# Designing a nanobody against a bacterial methylated-DNA–[protein]-cysteine S-methyltransferase

Target sequence: MEQTGKRAAHGPEEFYEEVYSIVRQIPPGKVLTYGAIARMMGRPRHARLVGRALWGTPSGRGIPCHRVVNSRGGTAPGWDGQRNLLENEGVPFHRNGRVVLERCLWQPDGEPPDE

Starting nanobody, numbered sequentially along the chain: QVQLQESGGGLVQAGGSLRLSCAASGISVSYNRLAWYRQTPGKQRERIAIIVNPYYTKYVDSVKGRFTISRDDAKNTMYLQMNSLIPEDTAVYYCNLRYTDLTRTTDFWGRGTQVTVSS

Here is the predicted structure of the unmutated complex.
Amino acid sequence: MEQTGKRAAHGPEEFYEEVYSIVRQIPPGKVLTYGAIARMMGRPRHARLVGRALWGTPSGRGIPCHRVVNSRGGTAPGWDGQRNLLENEGVPFHRNGRVVLERCLWQPDGEPPDE
Amino acid sequence: QVQLQESGGGLVQAGGSLRLSCAASGISVSYNRLAWYRQTPGKQRERIAIIVNPYYTKYVDSVKGRFTISRDDAKNTMYLQMNSLIPEDTAVYYCNLRYTDLTRTTDFWGRGTQVTVSS
């Protein structure tokens, strides 16, 4: 369901494309959580569906799914390479294998560019 | 070649309204963070609004409730609706597109449009 009135008839493809649109904007070295993405879509109760959309991401579209982690900084179960991709971008990890969210959570209203 | 072109600036009396547009060419606004900045002489350029998608926008306190950022991806254009203008809003307004790929981000800038709010 879209939040702007008459958009209740969304199919799964429209939901998925909005997830991909947000994830494409995450810079290297930054992450978002599934819940944060759901909130940014105006669908705060749909974090699980965000996860499903990312699991089904078509190859070759350049969607940086590795930049999405759970609310505690955990990488996706069964994706052994996700940590290496994040570490290659400078994302810090705690000893317990979780991302240090306070240092790398993407803030879309971040600092202005240098002059 | 990527270009961002602002329009809609000008002179307006306090309390008035203006609508700025930013048309992109050579790059799609789709899937990219867009923003408006403004700059007065002698001061650093200030980001005043951002839009990630229609449901996620942010504003600095000085413009909240008066300014609205929006995007029309089909027209490859971003807008800033500016209501209840005050002389302190006088500045050059710049549009910004932050392009992100798998390896880096790149900021593209417009040339700016002057907004002057007279008493």
């Amino acid at each position: 369901m879209e939040q702007t009135g008459k958009r209740a008839a969304h199919g799964p493809e429209e939901f998925y494309e909005e997830v991909y649109s947000i994830v494409r904007q995450i810079p290297p070295g930054k992450v978002l959580t599934y819940g944060a993405i759901a909130r940014m879509m105006g669908r705060p109760r749909h974090a699980r569906l965000v996860g499903r959309a990312l699991w089904g991401t078509p190859s070759g579209r350049g969607i940086p799914c590795h930049r999405v982690v759970n609310s505690r900084g955990g990488t996706a179960p069964g994706w052994d390479g996700q940590r290496n991709l994040l570490e290659n971008e400078g994302v810090p990890f705690h000893r317990n294998g979780r991302v240090v969210l306070e240092r790398c959570l993407w803030q879309p209203d971040g600092e202005p560019p240098d002059e | 070649q990527v270009q961002l072109q602002e329009s809609g600036g000008g002179l307006v009396q306090a309390g008035g309204s203006l609508r700025l547009s930013c048309a992109a060419s050579g790059i799609s606004v789709s899937y990219n963070r867009l923003a408006w900045y403004r700059q007065t002489p002698g001061k650093q350029r200030e980001r005043i609004a951002i839009i990630v998608n229609p449901y996620y926008t942010k504003y600095v306190d000085s413009v909240k409730g008066r300014f609205t950022i929006s995007r029309d991806d089909a027209k490859n254009t971003m807008y800033l609706q500016m209501n209840s203008l005050i002389p302190e809003d006088t500045a050059v307004y710049y549009c910004n597109l932050r392009y992100t790929d798998l390896t880096r981000t790149t900021d593209f800038w417009g040339r700016g449009t002057q907004v002057t709010v007279s008493s």

All structures here are computer models, and every statement about binding is a prediction drawn from them rather than a measurement.

## CDR2 and its neighboring loops

The first variant makes mutations Y55F and Y56S in the starting design, our initial baseline. Nanobody Tyr55 rests on target Gln3 and Met41, and Tyr56 on target Met40 and Pro108. Predicted affinity decreases sharply, and no reliable pose emerges. Serine probably cannot replace a ring lying on methionine and proline.

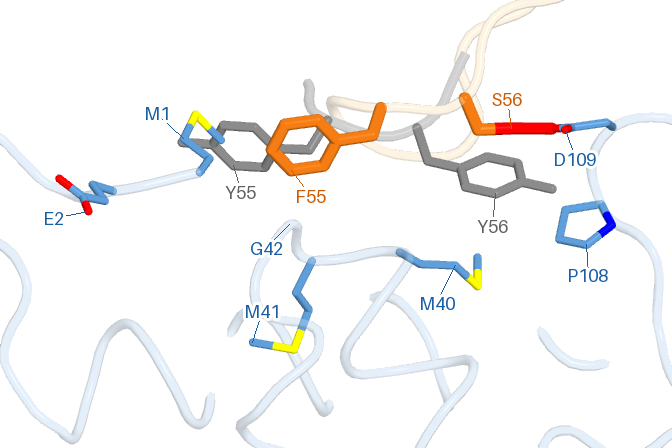
Y55F and Y56S near target Met40, Met41 and Pro108, with old side chains gray, new ones orange and target residues blue. In every panel, a dashed line is a polar contact in that particular model; the text counts only contacts that most of the models share.

Y55W and Y56R replace the same tyrosines, alongside L102I and T103I. Leu102 contacts target Gly62, Pro64 and Arg67, while Thr103 grazes Pro28 and Arg67. This variant ranks far lower and cannot be placed confidently. Arginine may suit the nonpolar patch poorly.

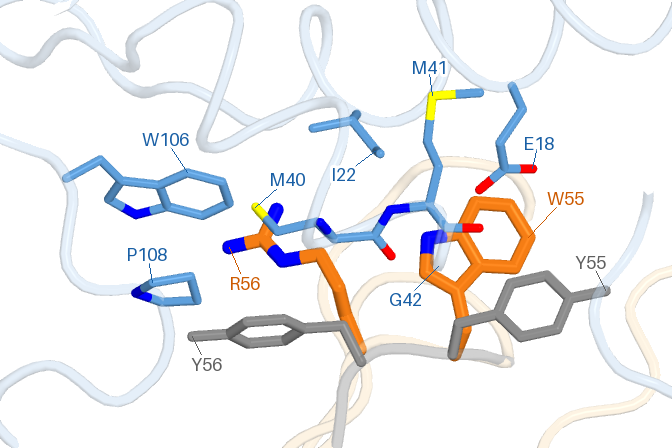
Y55W and Y56R, overlaid on the earlier pose, near target Met40, Met41 and Pro108.

Next come Y31N, R33T, N53W and T105I. Tyr31 hydrogen-bonds to target Glu17 and lies against Ser21 and Arg24. Arg33 bonds to target Gln25 and the Pro108 backbone, Asn53 bonds to the Met40 backbone, and Thr105 brushes Pro27 and Pro28. Predicted affinity decreases. Trp53 and Ile105 add packing, and Thr33 bonds to Gln25, but these gains may not repay the lost bonds to Glu17 and Met40.

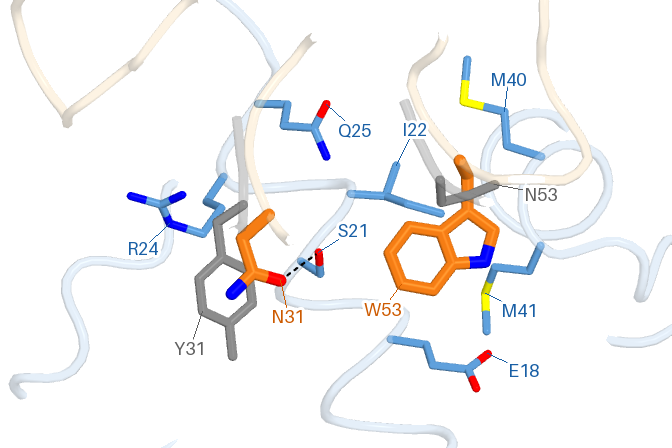
N53W and Y31N beside target Glu18, Ser21, Ile22 and Arg24.

I50E and Y56L alter two residues touching target Pro108, with Ile50 also meeting Asp109. The variant ranks much lower, with no dependable pose. Glutamate beside the target's aspartate is plausibly repelled.

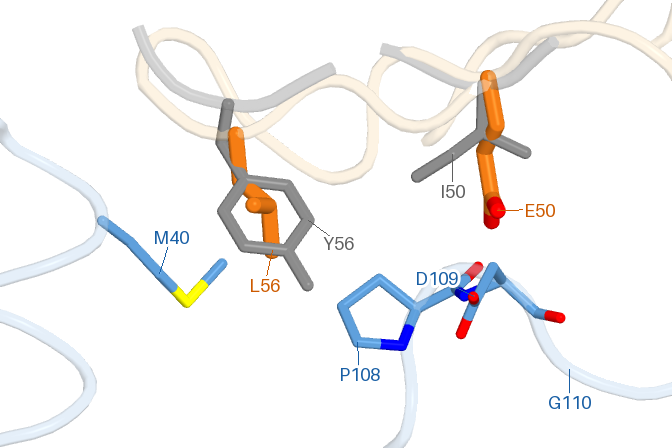
Y56L and I50E, overlaid on the earlier pose, near target Met40, Pro108 and Asp109.

Y31A, R33Q, Y55L and T103S revisit the residues facing target Glu17, Gln25, Met41 and Pro28, respectively. Predicted affinity decreases. Leu55 still meets Met41, but Ala31 hardly reaches the target and Gln33 lacks the bond to Pro108, which may explain the loss.

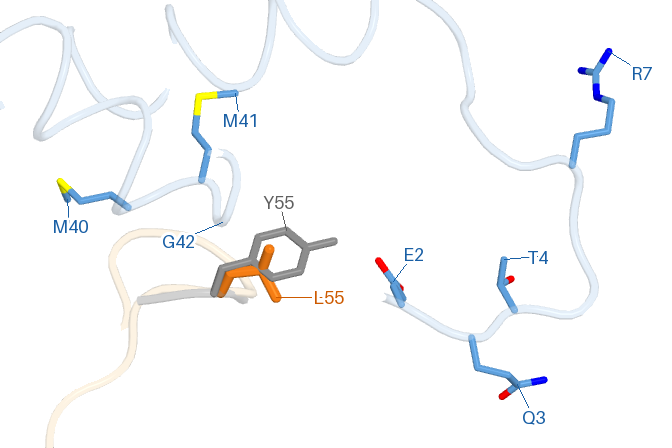
Y55L near target Gln3 and Met41.

N53L replaces the asparagine bonded to the target's Met40 backbone, and R98E an arginine grazing target Glu111. The pair ranks far lower, and its placement is uncertain. Leucine's side chain cannot hydrogen-bond, and the reversed charge may clash with Glu111.

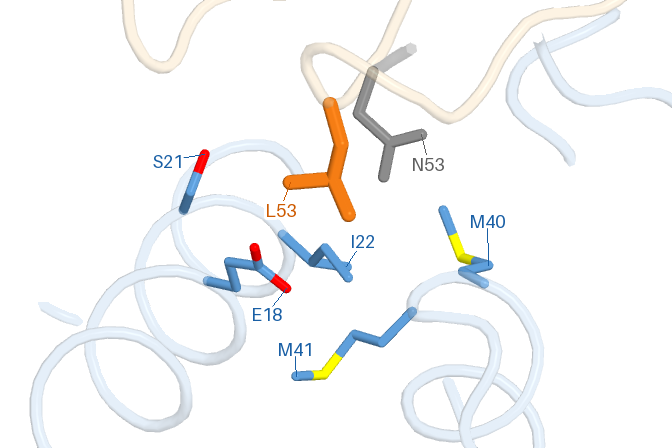
N53L near target Ile22, Met40 and Met41.

Another variant combines I50M, R98Y, T100W and R104K. Ile50 sits on target Pro108 and Asp109 and Thr100 on Gln25, while the arginines only skim the target. Predicted affinity decreases steeply, without a convincing pose. Tryptophan may be too large beside Gln25.

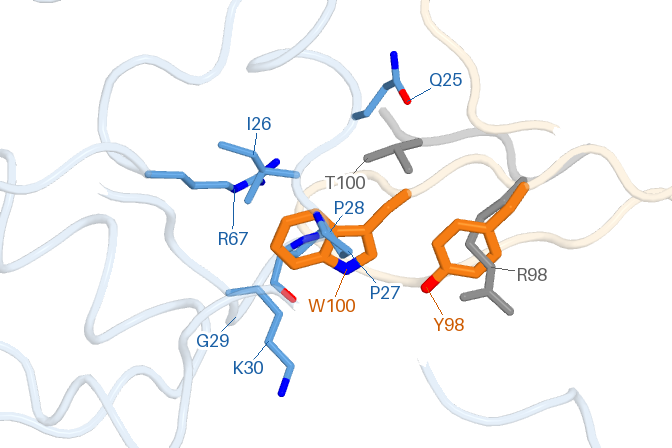
T100W and R98Y, overlaid on the earlier pose, near target Gln25, Pro27 and Pro28.

## Around the target's Gln25 and Met41

S30R changes a serine with no lasting contact, and R33T the arginine bonded to target Gln25 and Pro108. Predicted affinity increases, making this the baseline. Thr33 keeps its backbone bond to Gln25 and adds one through its hydroxyl, while Arg30 just reaches target Glu17. Either could help; R33T also appeared in a lower-ranked variant, so its context matters.

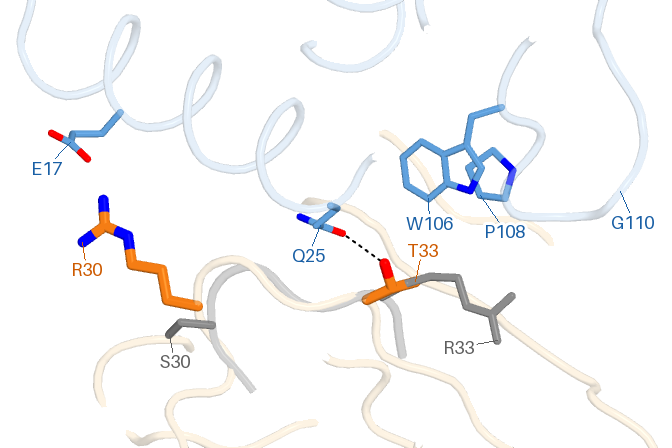
R33T and S30R with target Gln25 and Glu17.

Y55S, Y99Q, T100S and D101T follow. Tyr55 now lies on target Met41 and Gly42, Thr100 rests on Gln25, Asp101 grazes Pro28 and Arg67, and Tyr99 has no steady partner. The variant ranks higher and becomes the baseline. Ser55 and Ser100 bond to the target backbone at Met41 and Gln25, respectively, and Thr101's backbone bonds to Arg67. Small hydroxyl side chains probably allow a close approach, though the credit is shared.

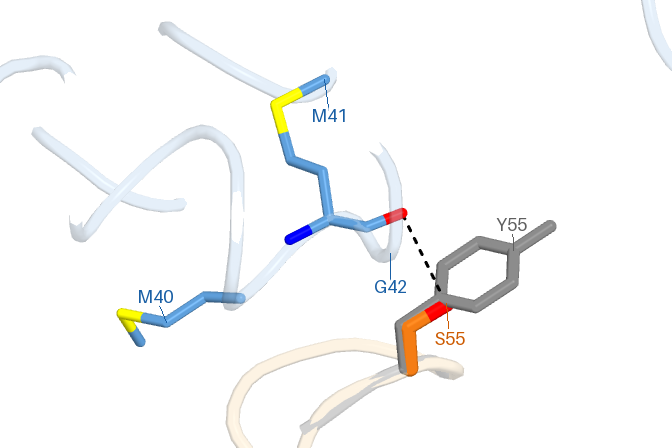
Y55S beside target Met40, Met41 and Gly42.

Y56N and R104S replace the ring on target Met40 and Pro108 and an arginine brushing Pro28. Predicted affinity decreases greatly, and no trustworthy pose remains. With Arg104 so peripheral, the missing ring is the likelier cause.

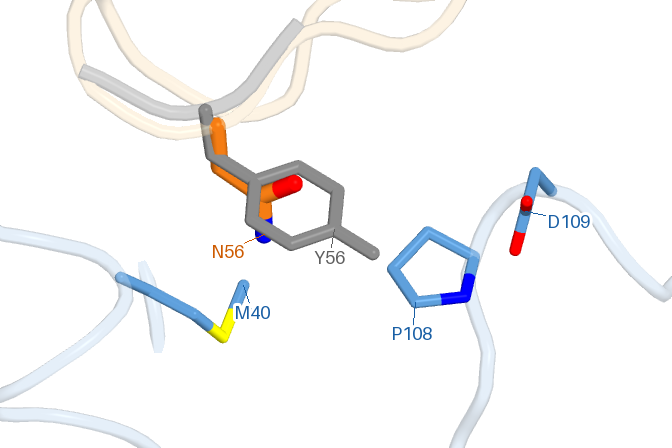
Y56N, overlaid on the earlier pose, near target Met40 and Pro108.

Y31Q joins Y56M, again at the Met40–Pro108 patch. In this baseline, Tyr31 touches target Ser21 and Arg24 and bonds to Arg61. The variant ranks lower. Gln31 bonds to Arg24 instead, and Met56 keeps both of the ring's partners. Flexible chains may fit these surfaces less well than rings.

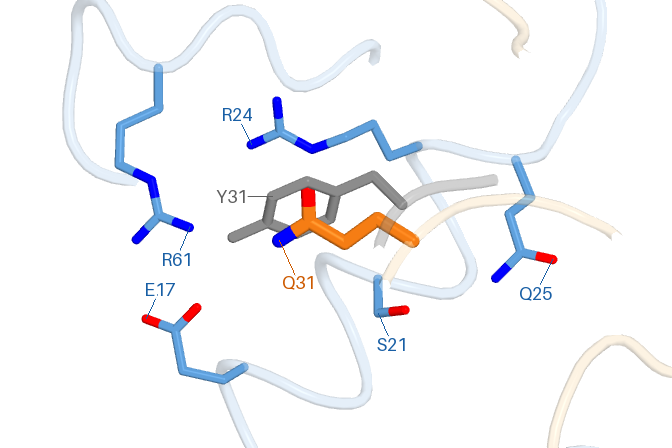
Y31Q among target Ser21, Arg24 and Arg61.

Consider N32R, T33I, S55A and S100A. Asn32 skims target Gln25, while Thr33, Ser55 and Ser100 hydrogen-bond to Gln25 or Met41. Predicted affinity decreases sharply. Ile33, Ala55 and Ala100 still touch their partners but cannot form those bonds, and nanobody Val52 loses its bond to Gln25 too. Packing alone seems a poor substitute for the hydroxyls.

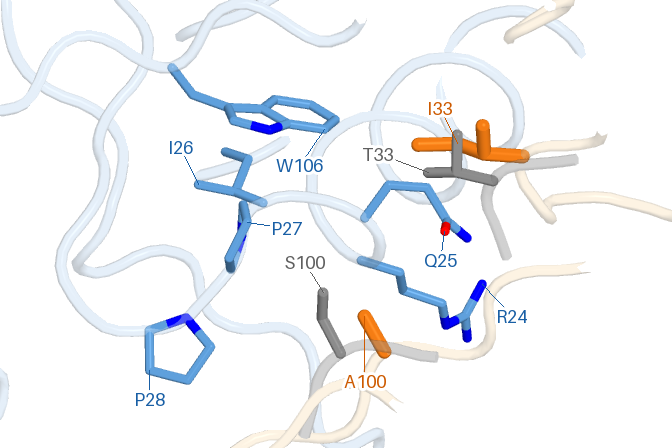
S100A and T33I around target Gln25 and Trp106.

Y56I, S100Q, T101I and D107L come together. The first three positions contact target Met40 and Pro108, Gln25, and Arg67, respectively. Asp107 touches target Pro113 and bonds to the Asp114 backbone despite their like charges. The variant ranks far lower and has no settled pose. Losing the ring and Ser100's hydroxyl may outweigh any relief from repulsion.

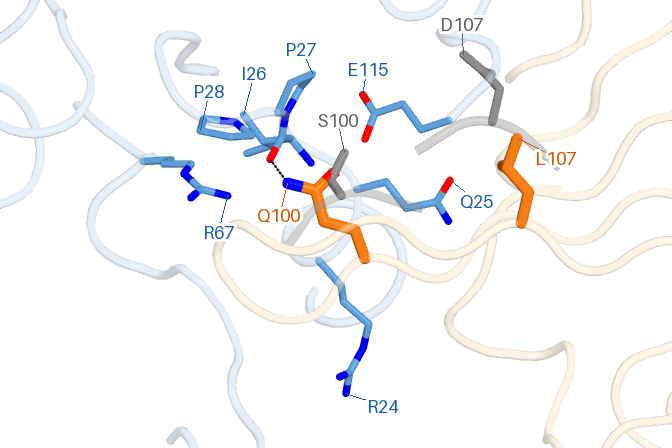
S100Q and D107L with target Gln25, Arg67 and Glu115.

## Along the target's Glu17–Gln25 helix

S28I changes a residue without steady contact, and N53S one that now bonds to target Glu18 and touches Ile22. Predicted affinity increases, and both mutations enter the baseline. Ser53 keeps Ile22 and bonds to the target's Met40 backbone, while Arg30 settles onto Glu17 and Ser21. Ile28 stays clear of the target, so serine's compact fit is the likelier explanation.

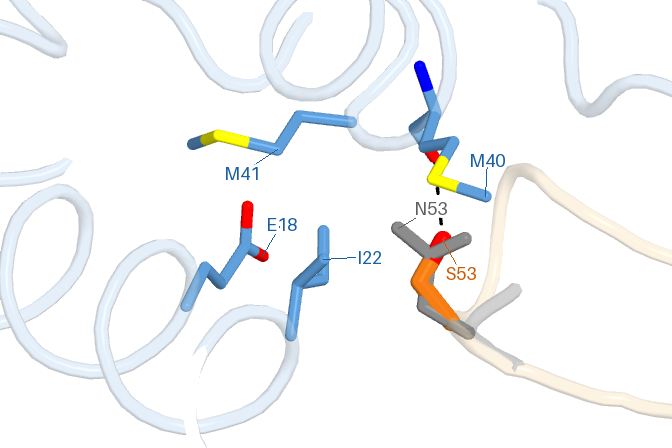
N53S among target Glu18, Ile22 and Met40.

R30Y and T33N replace the arginine on target Glu17 and Ser21 and the threonine bonded to Gln25. This pair ranks lower. Tyr30 shifts to target Arg24, and Asn33 bonds to the Gln25 backbone. Losing a positive charge beside Glu17 may contribute.

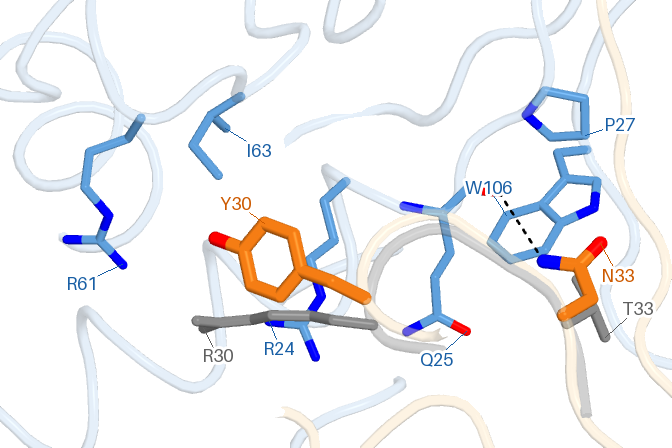
R30Y and T33N near target Arg24 and Gln25, with the old binder overlaid on the new pose.

V52P comes with S100T. Val52 nestles against target Ile22, Trp106 and Pro108, and both positions bond to Gln25. Predicted affinity decreases greatly. The Gln25 bonds survive, but Pro52 exchanges Ile22 and Trp106 for Met40, and nanobody Ile50 leaves Pro108. Proline may distort CDR2.

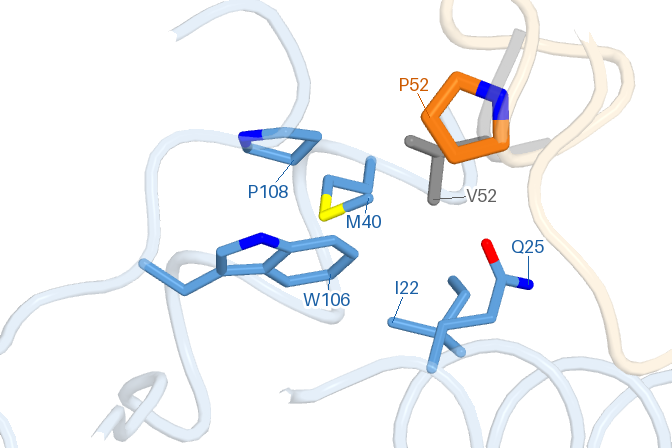
V52P among target Ile22, Gln25, Trp106 and Pro108.

## Facing the target's Pro108–Asp109 loop

I50R and Y56H change the isoleucine on target Pro108 and Asp109 and the tyrosine on Met40 and Pro108. The result ranks much lower. Arg50 forms a salt bridge with Asp109, but His56 touches only Met40. The charge pair apparently cannot offset poorer nonpolar packing.

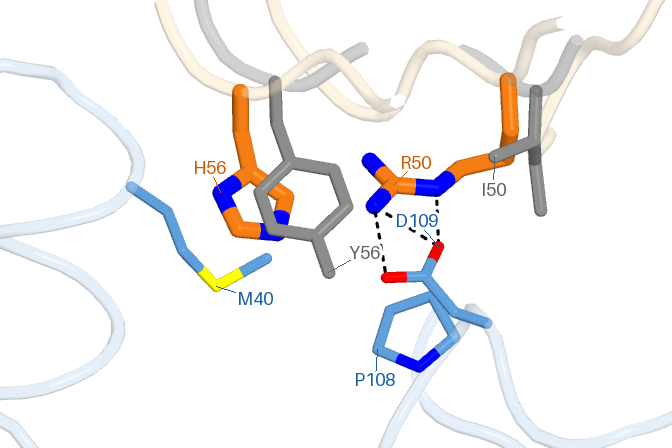
Y56H and I50R near target Met40, Pro108 and Asp109.

K58R alters a lysine resting on target Asp109, and T103E a threonine grazing Pro28. Predicted affinity is essentially unchanged, so the baseline stays. Arg58 gains a salt bridge to Asp109, and Glu103 remains peripheral. The contacts do not explain why the bridge brings no gain.

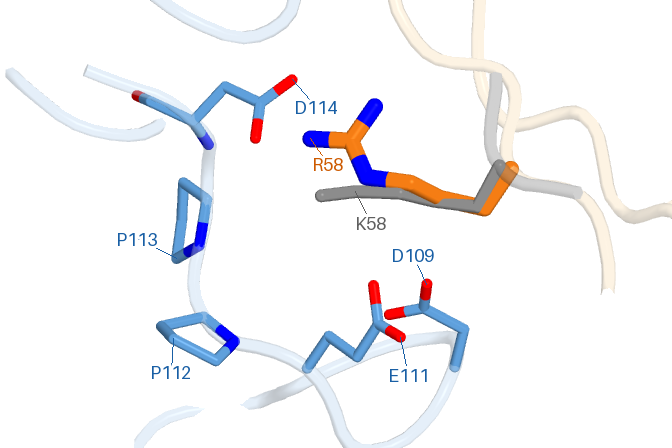
K58R beside target Asp109.

S53W, S55W, Y56I and K58N replace the serines bonded to the target backbone at Met40 and Met41, the ring on Met40 and Pro108, and the lysine on Asp109. The variant ranks far lower, with no credible pose. Crowding, lost hydroxyls and the missing tyrosine could all contribute.

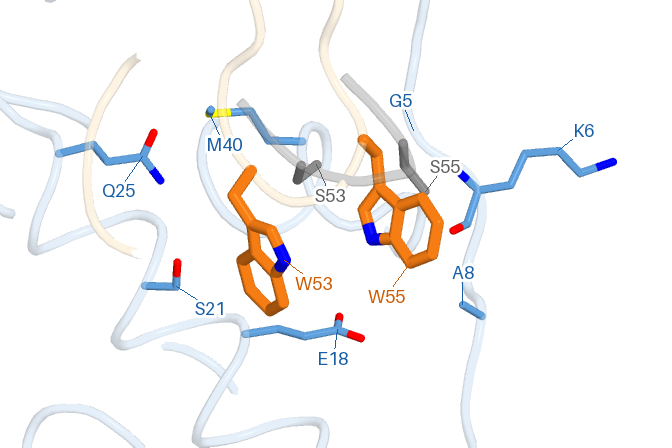
S53W and S55W with target Glu18, Ser21 and Met40.

## What the target wants

The best design carries S28I, S30R, R33T, N53S, Y55S, Y99Q, T100S and D101T. It ranks far higher than the start, and its interface is modeled with confidence.

Final sequence: QVQLQESGGGLVQAGGSLRLSCAASGIIVRYNTLAWYRQTPGKQRERIAIIVSPSYTKYVDSVKGRFTISRDDAKNTMYLQMNSLIPEDTAVYYCNLRQSTLTRTTDFWGRGTQVTVSS

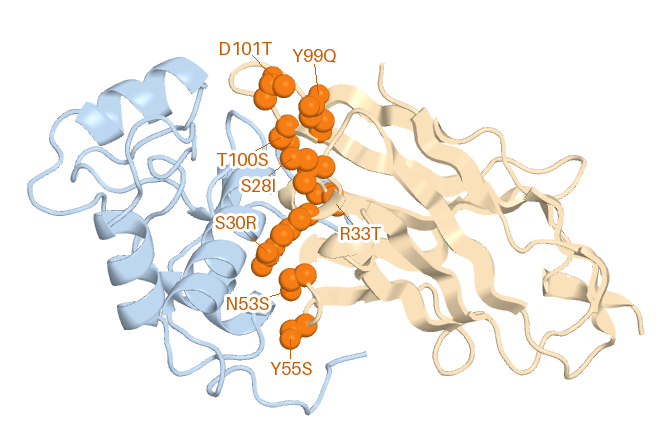
The final complex, with the target pale blue, the nanobody pale orange and mutated side chains as orange spheres.

The predictions favor a nonpolar center on the nanobody: Ile50, Val52 and Tyr56, covering target Ile22, Met40, Trp106 and Pro108. Every variant replacing Tyr56 ranks lower, although each also carries other mutations.

Around that center, they favor small hydroxyl side chains. Nanobody Thr33 and Ser100 bond to target Gln25, while Ser53 and Ser55 bond to the backbone of Met40 and Met41. At the edges, Arg30 and Tyr31 lie along the target's helix, Arg47 and Lys58 meet its Asp109, and Leu102's backbone bonds to its Arg67.

The models argue against bulky residues at nanobody positions 53 and 100, charge at 50, proline at 52, and trading the hydroxyls for nonpolar groups. Neither added salt bridge to target Asp109 comes with a higher rank, so the predictions favor preserving close packing and hydrogen bonds over adding charge pairs there.